Minibinder design against a putative transcriptional regulator from Spirochaetales

Target sequence: MDGIKERIKQVRTFLNISQREFSKRIFISPTLLGEIELGNRKVKDRTILLISTEFNVNKDWLLNGDGDMFSVPPPDIQLEKLIDIFKQLDKPLRDYLLEQSKGLLKIQKENIDKE

Starting binder sequence: EEEEEEEDEEEEREEMRKMEAMMRYEVEEYERYAREMEEIKRRGGGGEEARMELLKLEPILLRIKKKLIVLAKMMLVVELADLQ

Backbone model:
Amino acid sequence: MDGIKERIKQVRTFLNISQREFSKRIFISPTLLGEIELGNRKVKDRTILLISTEFNVNKDWLLNGDGDMFSVPPPDIQLEKLIDIFKQLDKPLRDYLLEQSKGLLKIQKENIDKE
Amino acid sequence: EEEEEEEDEEEEREEMRKMEAMMRYEVEEYERYAREMEEIKRRGGGGEEARMELLKLEPILLRIKKKLIVLAKMMLVVELADLQ
């Protein structure tokens, strides 16, 4: 009965936040969110991942209604360590770390394409 | 069909740019508040007024730290999805 557009709206209304605030937190336009909730735009996999990550929504529930609406996110010890290191760096070194991190992602993407 | 795919890719790049911009903003905000806390500690010498000021700033740093963790996760999952 309910589809993904209805479940996205259920998440937003349960959290009691506007379309504008919801879309802002997942970095999509309010127009795109509105079109998604109306059924006028397909929900991309990346948008599903953004909702799941920002609001701790169970991805399987969002896609097909299985399980609970919300999940408990796993601990991310490596990211916490990285942020702790980031806080201790001077601004030039923080900028350097950010640029190297982007470079690493590009290298990873290129290596997967080669394999 | 090809026009639609190009619009989707531009939307995705704009989403990533927004995440990157927010990351930079939150890092700079974290830096600013952290420097303010260090100044208060240095000037206040452990007095009660300095302690109360520090207690107001600690929750702000914690909120920024939580935002940074979520932002980093969002950027990673989006990049991995794009590799599919």
């Amino acid at each position: 009965m309910d589809g993904i557009k209805e479940r996205i709206k259920q998440v937003r209304t349960f959290l009691n936040i506007s379309q504008r605030e919801f879309s802002k937190r997942i970095f999509i336009s309010p127009t795109l969110l509105g079109e998604i909730e109306l059924g006028n735009r397909k929900v991309k996999d990346r948008t599903i991942l953004l909702i799941s990550t920002e609001f701790n929504v169970n991805k399987d529930w969002l896609l097909n209604g299985d399980g609970d609406m919300f999940s408990v996110p796993p601990p991310d010890i490596q990211l916490e360590k990285l942020i702790d290191i980031f806080k201790q760096l001077d601004k030039p070194l923080r900028d350097y770390l950010l640029e190297q991190s982007k470079g690493l992602l590009k290298i990873q993407k290129e290596n997967i394409d080669k394999e | 069909e090809e026009e639609e795919e190009e619009e989707d890719e531009e939307e995705e790049r704009e989403e990533m740019r927004k995440m990157e911009a927010m990351m930079r903003y939150e890092v700079e905000e974290y830096e600013r508040y952290a420097r303010e806390m260090e100044e208060i500690k240095r000037r206040g010498g452990g007095g009660e007024e300095a302690r109360m000021e520090l207690l107001k700033l600690e929750p702000i740093l914690l909120r920024i730290k939580k935002k940074l963790i979520v932002l980093a996760k969002m950027m990673l999952v989006v990049e991995l999805a794009d590799l599919q």

All structures here are computed, and the effects on binding are estimates that no experiment has checked.

Round 1. E31Q removes a charge from the binder's first helix, and L71F adds an aromatic ring to its second. Neither original residue has known partners, because the starting binder cannot be placed reliably on the target. The pair is predicted to be damaging. Placement stays uncertain, so contacts offer no explanation.

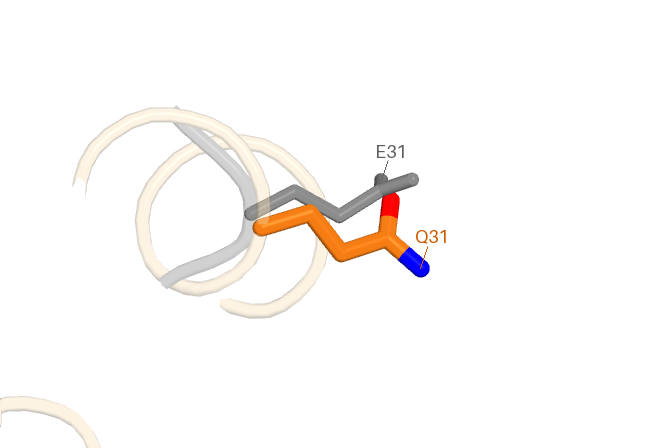
E31Q, with no target residue near enough to draw; close-ups show the old side chain in gray, the new in orange and target residues in blue. Only one of the repeated predictions is pictured each time, with dashes for its possible hydrogen bonds; the text counts only contacts that most of the models share.

Round 2. M22W in the first helix and L68F in the second enlarge hydrophobic residues of the starting binder, again with no known partners. The mutations are predicted to diminish binding. This variant also lacks a dependable position, leaving the cause unclear.

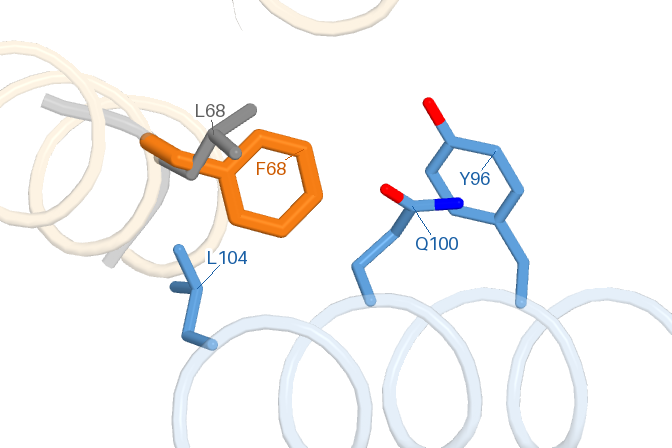
L68F with target Tyr96, Gln100 and Leu104, the old binder overlaid on the new pose.

Round 3. E12N replaces a first-helix glutamate, whose contacts are unknown, with a shorter, neutral amide. It is predicted to boost binding greatly and becomes the running best. The binder now has a well-defined position, with Asn12 hydrogen-bonding to target Lys44 and Arg46. Glutamate would seem a natural partner for these basic residues, so length and hydrogen-bond geometry may matter more here than charge.

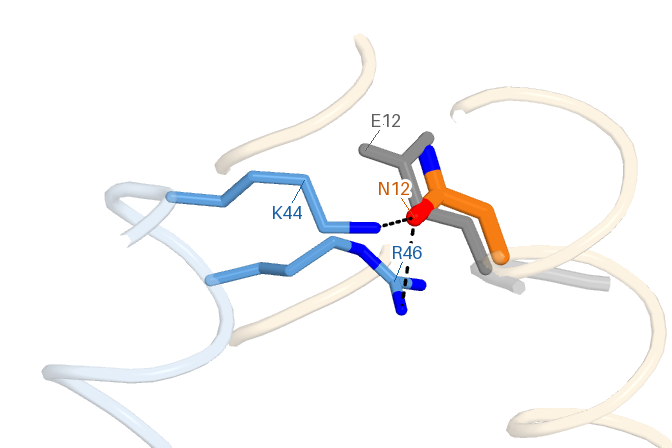
E12N with target Lys44 and Arg46, the old binder overlaid on the new pose.

Round 4. M19I puts a branched side chain where the binder's methionine lies against target Phe27 and Leu50. I60E puts an acid where its second-helix isoleucine meets target Lys87. Together they are predicted to be severely damaging, and the binder loses its defined position. Either could be responsible, since isoleucine lacks methionine's reach and glutamate gives up nonpolar surface.

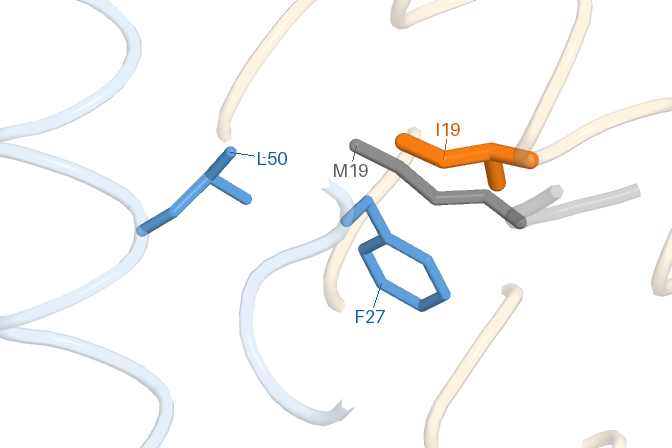
M19I with target Phe27 and Leu50.

Round 5. L71F is tried alone, on a binder leucine that now touches Phe27 in a target loop. A large loss of binding is predicted. The variant can no longer be placed reliably, which suggests that the space beside Phe27 fits leucine but not a bulkier, rigid ring.

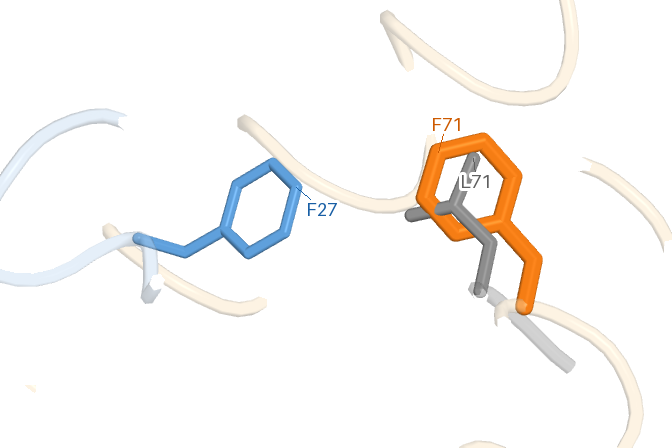
L71F with target Phe27, the variant overlaid on the earlier design's pose.

Round 6. M22Q makes a binder residue beside target Phe27 polar, while R63Y replaces a second-helix arginine resting against target Glu80 and Ile83. The pair is predicted to be advantageous, and both mutations enter the running best. Gln22 and Tyr63 keep the same partners. Elsewhere, binder Glu29 and Lys67 gain salt bridges to target Lys87 and Asp84, and binder Glu53 reaches target Lys91. The tyrosine ring may seat this region better, though the two mutations' contributions cannot be separated.

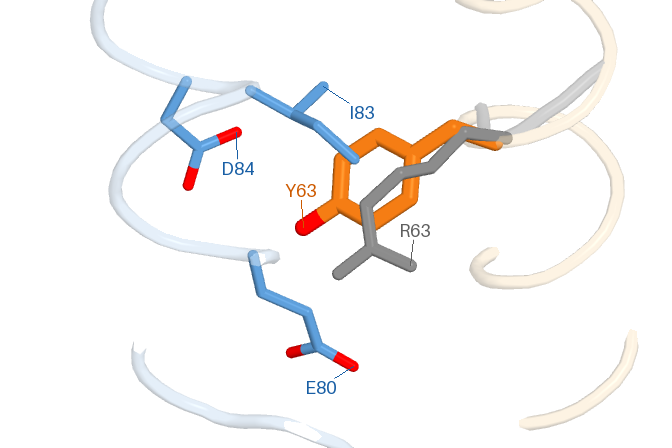
R63Y with target Glu80, Ile83 and Asp84.

Round 7. E7R reverses the charge of a first-helix residue with no lasting target contact. Y33F removes the hydroxyl from a binder tyrosine that leans on target Lys87 and hydrogen-bonds to its backbone. The combination is predicted to boost binding and is carried forward. Phe33 stays against Lys87, while Arg7 touches target Arg41 despite their like charges. Binder Tyr25 gains a hydrogen bond to Lys87, Tyr63 gains one to target Asp84, and Glu36 pairs with target Arg94. A close approach between binder Lys67 and target Lys87 also disappears. These surrounding adjustments may explain the gain, which cannot be assigned to either mutation.

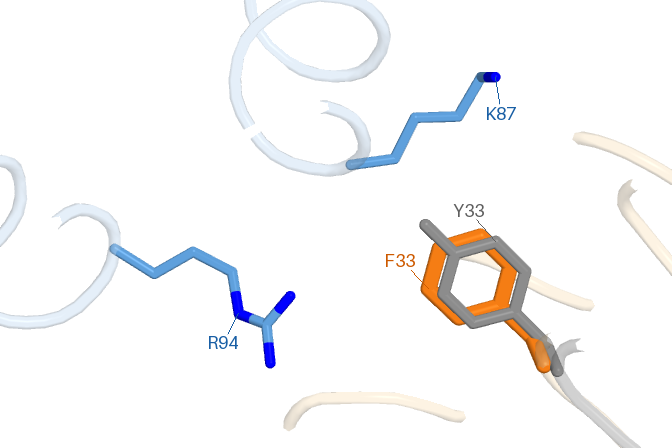
Y33F with target Lys87 and Arg94.

Round 8. K67R alters a binder lysine that only grazes target Asp84. M74Q replaces a second-helix methionine nestled among target Ile26, Phe27, Leu50, Thr53 and Glu54. Binding is predicted to diminish. Arg67 forms a salt bridge with target Glu54 but comes close to the positive Arg25. Gln74 hydrogen-bonds to Glu54 but loses Ile26 and Phe27. Either the repulsion or the lost hydrophobic contact could outweigh the new bonds.

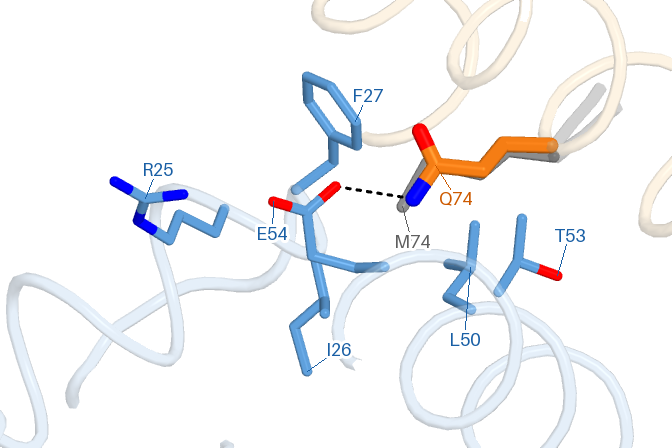
M74Q with target Arg25, Ile26, Phe27, Leu50, Thr53 and Glu54.

Round 9. E15Q neutralizes a first-helix glutamate that touches target Phe27 and Ile28 and forms a salt bridge with Arg46. M74Q accompanies it, again replacing the methionine beside Phe27 and Leu50. The pair is predicted to be damaging. Gln15 trades the salt bridge for hydrogen bonds to Arg46 and the backbone of Ile26 and Phe27, while Gln74 again lets go of Ile26 and Phe27. The added hydrogen bonds apparently fail to cover these losses.

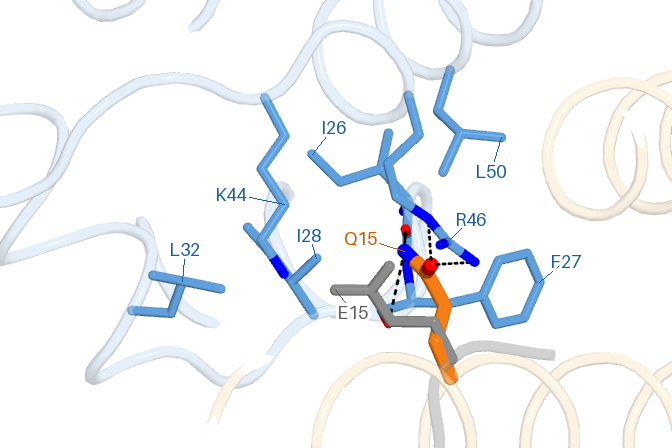
E15Q with target Ile26, Phe27, Ile28, Leu32, Lys44, Arg46 and Leu50.

Round 10. K56V replaces a second-helix lysine that forms a salt bridge with target Asp95, and M74Q makes the same change at the hydrophobic patch. This combination is predicted to be tolerated, and the running best stands. Val56 gives up the salt bridge and meets target Phe86, while Gln74 touches Leu50 and hydrogen-bonds to Thr53 and Glu54. The valine's nonpolar contact may offset a cost at position 74, though K56V is not tested alone.

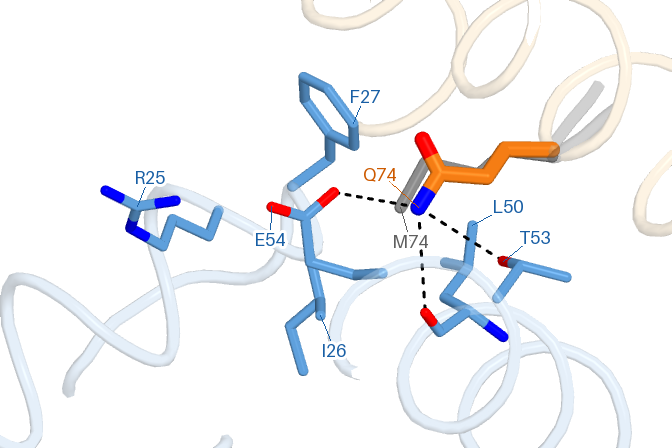
M74Q with target Arg25, Ile26, Phe27, Leu50, Thr53 and Glu54.

Round 11. E49T shortens and neutralizes a second-helix glutamate that has no regular partner on the target. Predicted binding is essentially unchanged, and the mutation is not kept. Thr49 makes no lasting contact either, as expected for a position outside the interface.

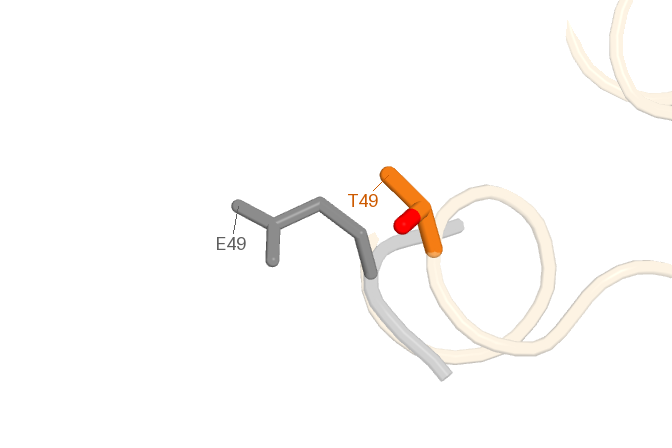
E49T, with no target residue near enough to draw.

Round 12. M74Q is made alone, isolating the binder methionine that spans target Ile26, Phe27, Leu50, Thr53 and Glu54. It is predicted to diminish binding. Gln74 retains Leu50 and Thr53 and hydrogen-bonds to Glu54, but Ile26 and Phe27 are again out of contact. A polar amide seems a poor substitute for methionine on this largely nonpolar patch, which could also account for rounds 8 and 9.

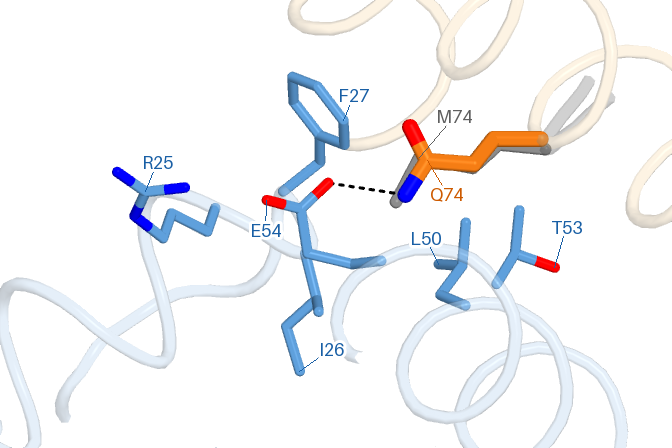
M74Q with target Arg25, Ile26, Phe27, Leu50, Thr53 and Glu54.

Round 13. M19R introduces a charge where the binder's methionine rests on target Phe27 and Leu50. The prediction is that it is strongly damaging. Arg19 keeps Phe27 but leaves Leu50, reaching toward target Lys24 and Arg25 and pairing with Glu54. Binder Asn12 also loses its hydrogen bond to target Arg46. The new salt bridge probably cannot repay the disruption of the hydrophobic contact and its surroundings.

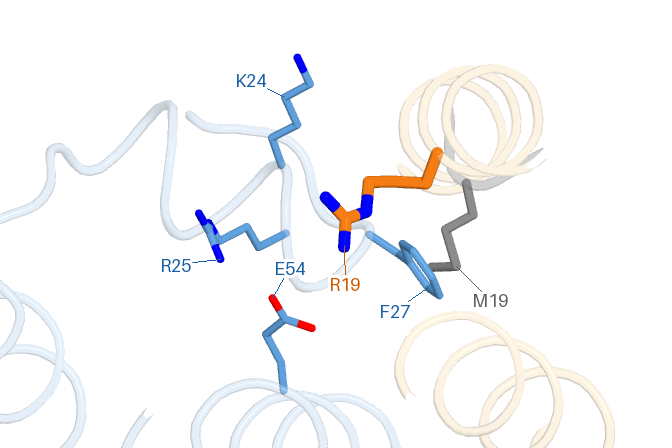
M19R with target Lys24, Arg25, Phe27 and Glu54, the old binder overlaid on the new pose.

Round 14. V70L lengthens a second-helix valine that just brushes target Thr53 and Glu54, and M74Q replaces the methionine one turn away. Together they are predicted to be damaging. Leu70 settles against Thr53, Gln74 again loses Ile26 and Phe27, and binder Lys56 loses its salt bridge to target Asp95. The result resembles M74Q alone, so the leucine offers no evident rescue.

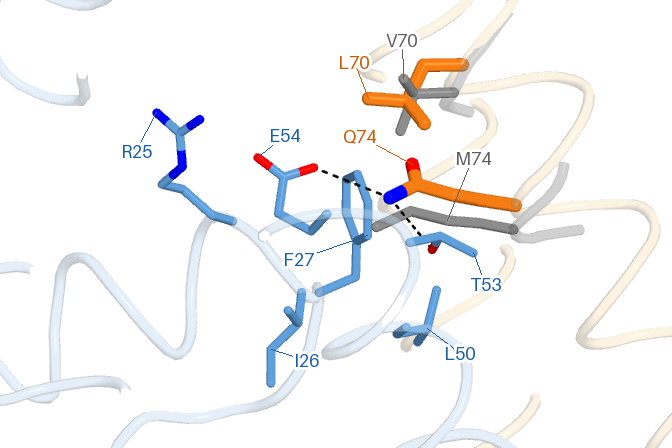
M74Q and V70L with target Arg25, Ile26, Phe27, Leu50, Thr53 and Glu54.

Round 15. K18R changes a binder lysine lying along target Phe27, and I40L changes an isoleucine with no persistent target contact. These first-helix mutations are predicted to be tolerated but are not adopted. Arg18 stays against Phe27 and adds a hydrogen bond to its backbone, while Leu40 remains outside the interface. Both swaps preserve side-chain character, which may be why little changes.

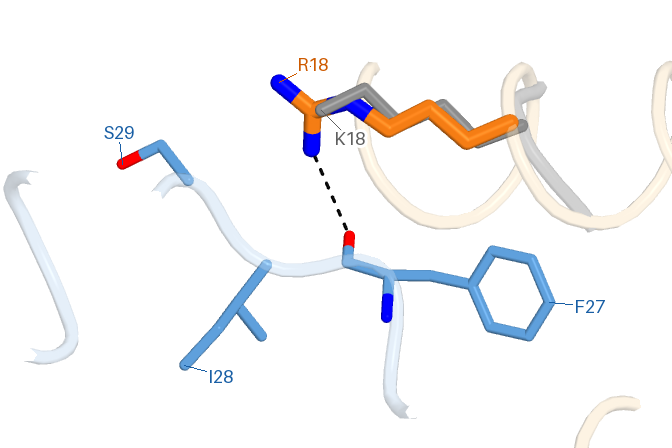
K18R with target Phe27, Ile28 and Ser29.

Round 16. V70F places an aromatic ring at the binder valine that skims target Thr53 and Glu54. It is predicted to diminish binding sharply. Phe70 lies against Glu54, and neighboring binder Met74 loses both Glu54 and Ile26. The ring likely crowds the methionine out of its best fit.

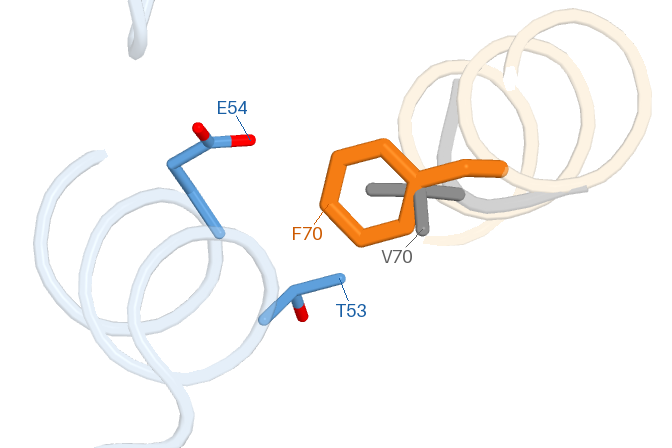
V70F with target Thr53 and Glu54.

Round 17. K18R, beside target Phe27, is combined with V78L, which enlarges a second-helix valine touching target Arg46 and Leu50. The predicted effect is neutral, so the running best is retained. Arg18 again bonds to the Phe27 backbone, and Leu78 extends to target Leu49. Small losses elsewhere, including the hydrogen bond from binder Tyr63 to target Asp84, may cancel these gains.

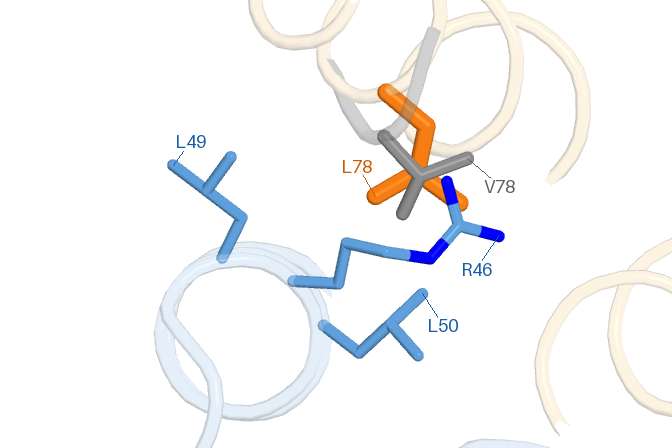
V78L with target Arg46, Leu49 and Leu50.

The best design overall comes from round 7. It carries E7R, E12N, M22Q, Y33F and R63Y, and is predicted to bind far better than the starting binder.

Final binder sequence: EEEEEERDEEENREEMRKMEAQMRYEVEEYERFAREMEEIKRRGGGGEEARMELLKLEPILLYIKKKLIVLAKMMLVVELADLQ

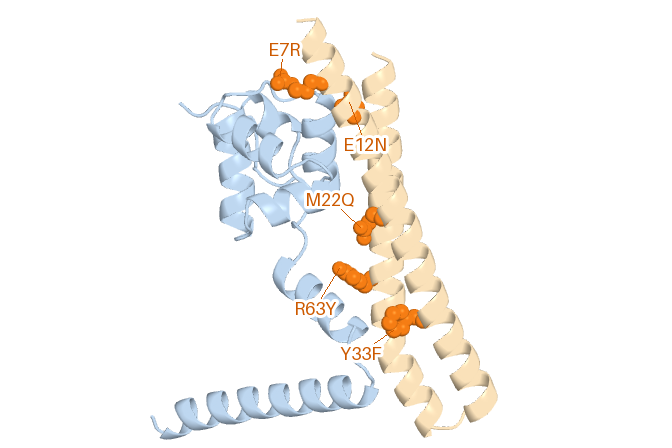
The final complex, with the target in pale blue, the binder in pale orange and side chains that differ from the start as orange spheres.

The predictions favor close-fitting nonpolar side chains around target Ile26, Phe27 and Leu50, supplied by binder Met19, Leu71 and Met74, with a small residue such as valine at 70. Next to this patch, they favor asparagine at binder position 12 for hydrogen bonding to target Lys44 and Arg46. Binder Asp8, Glu11, Glu15 and Asp82 add modeled salt bridges to the basic cluster of Arg41, Lys44 and Arg46.

Along the target stretch from Glu80 to Asp95, the favored design sets Phe33, Ile60 and Tyr63 against the helix, flanked by complementary charges such as Glu29, Glu36 and Glu53. The evidence for these individual choices is weaker, since none is changed alone. Binder positions 18, 40, 49 and 78 appear to accept modest substitutions.

The predictions argue against phenylalanine at 70 or 71, arginine at 19 and glutamine at 74. On this target, an extra hydrogen bond or salt bridge is not expected to make up for disturbing the hydrophobic fit around Phe27 and Leu50.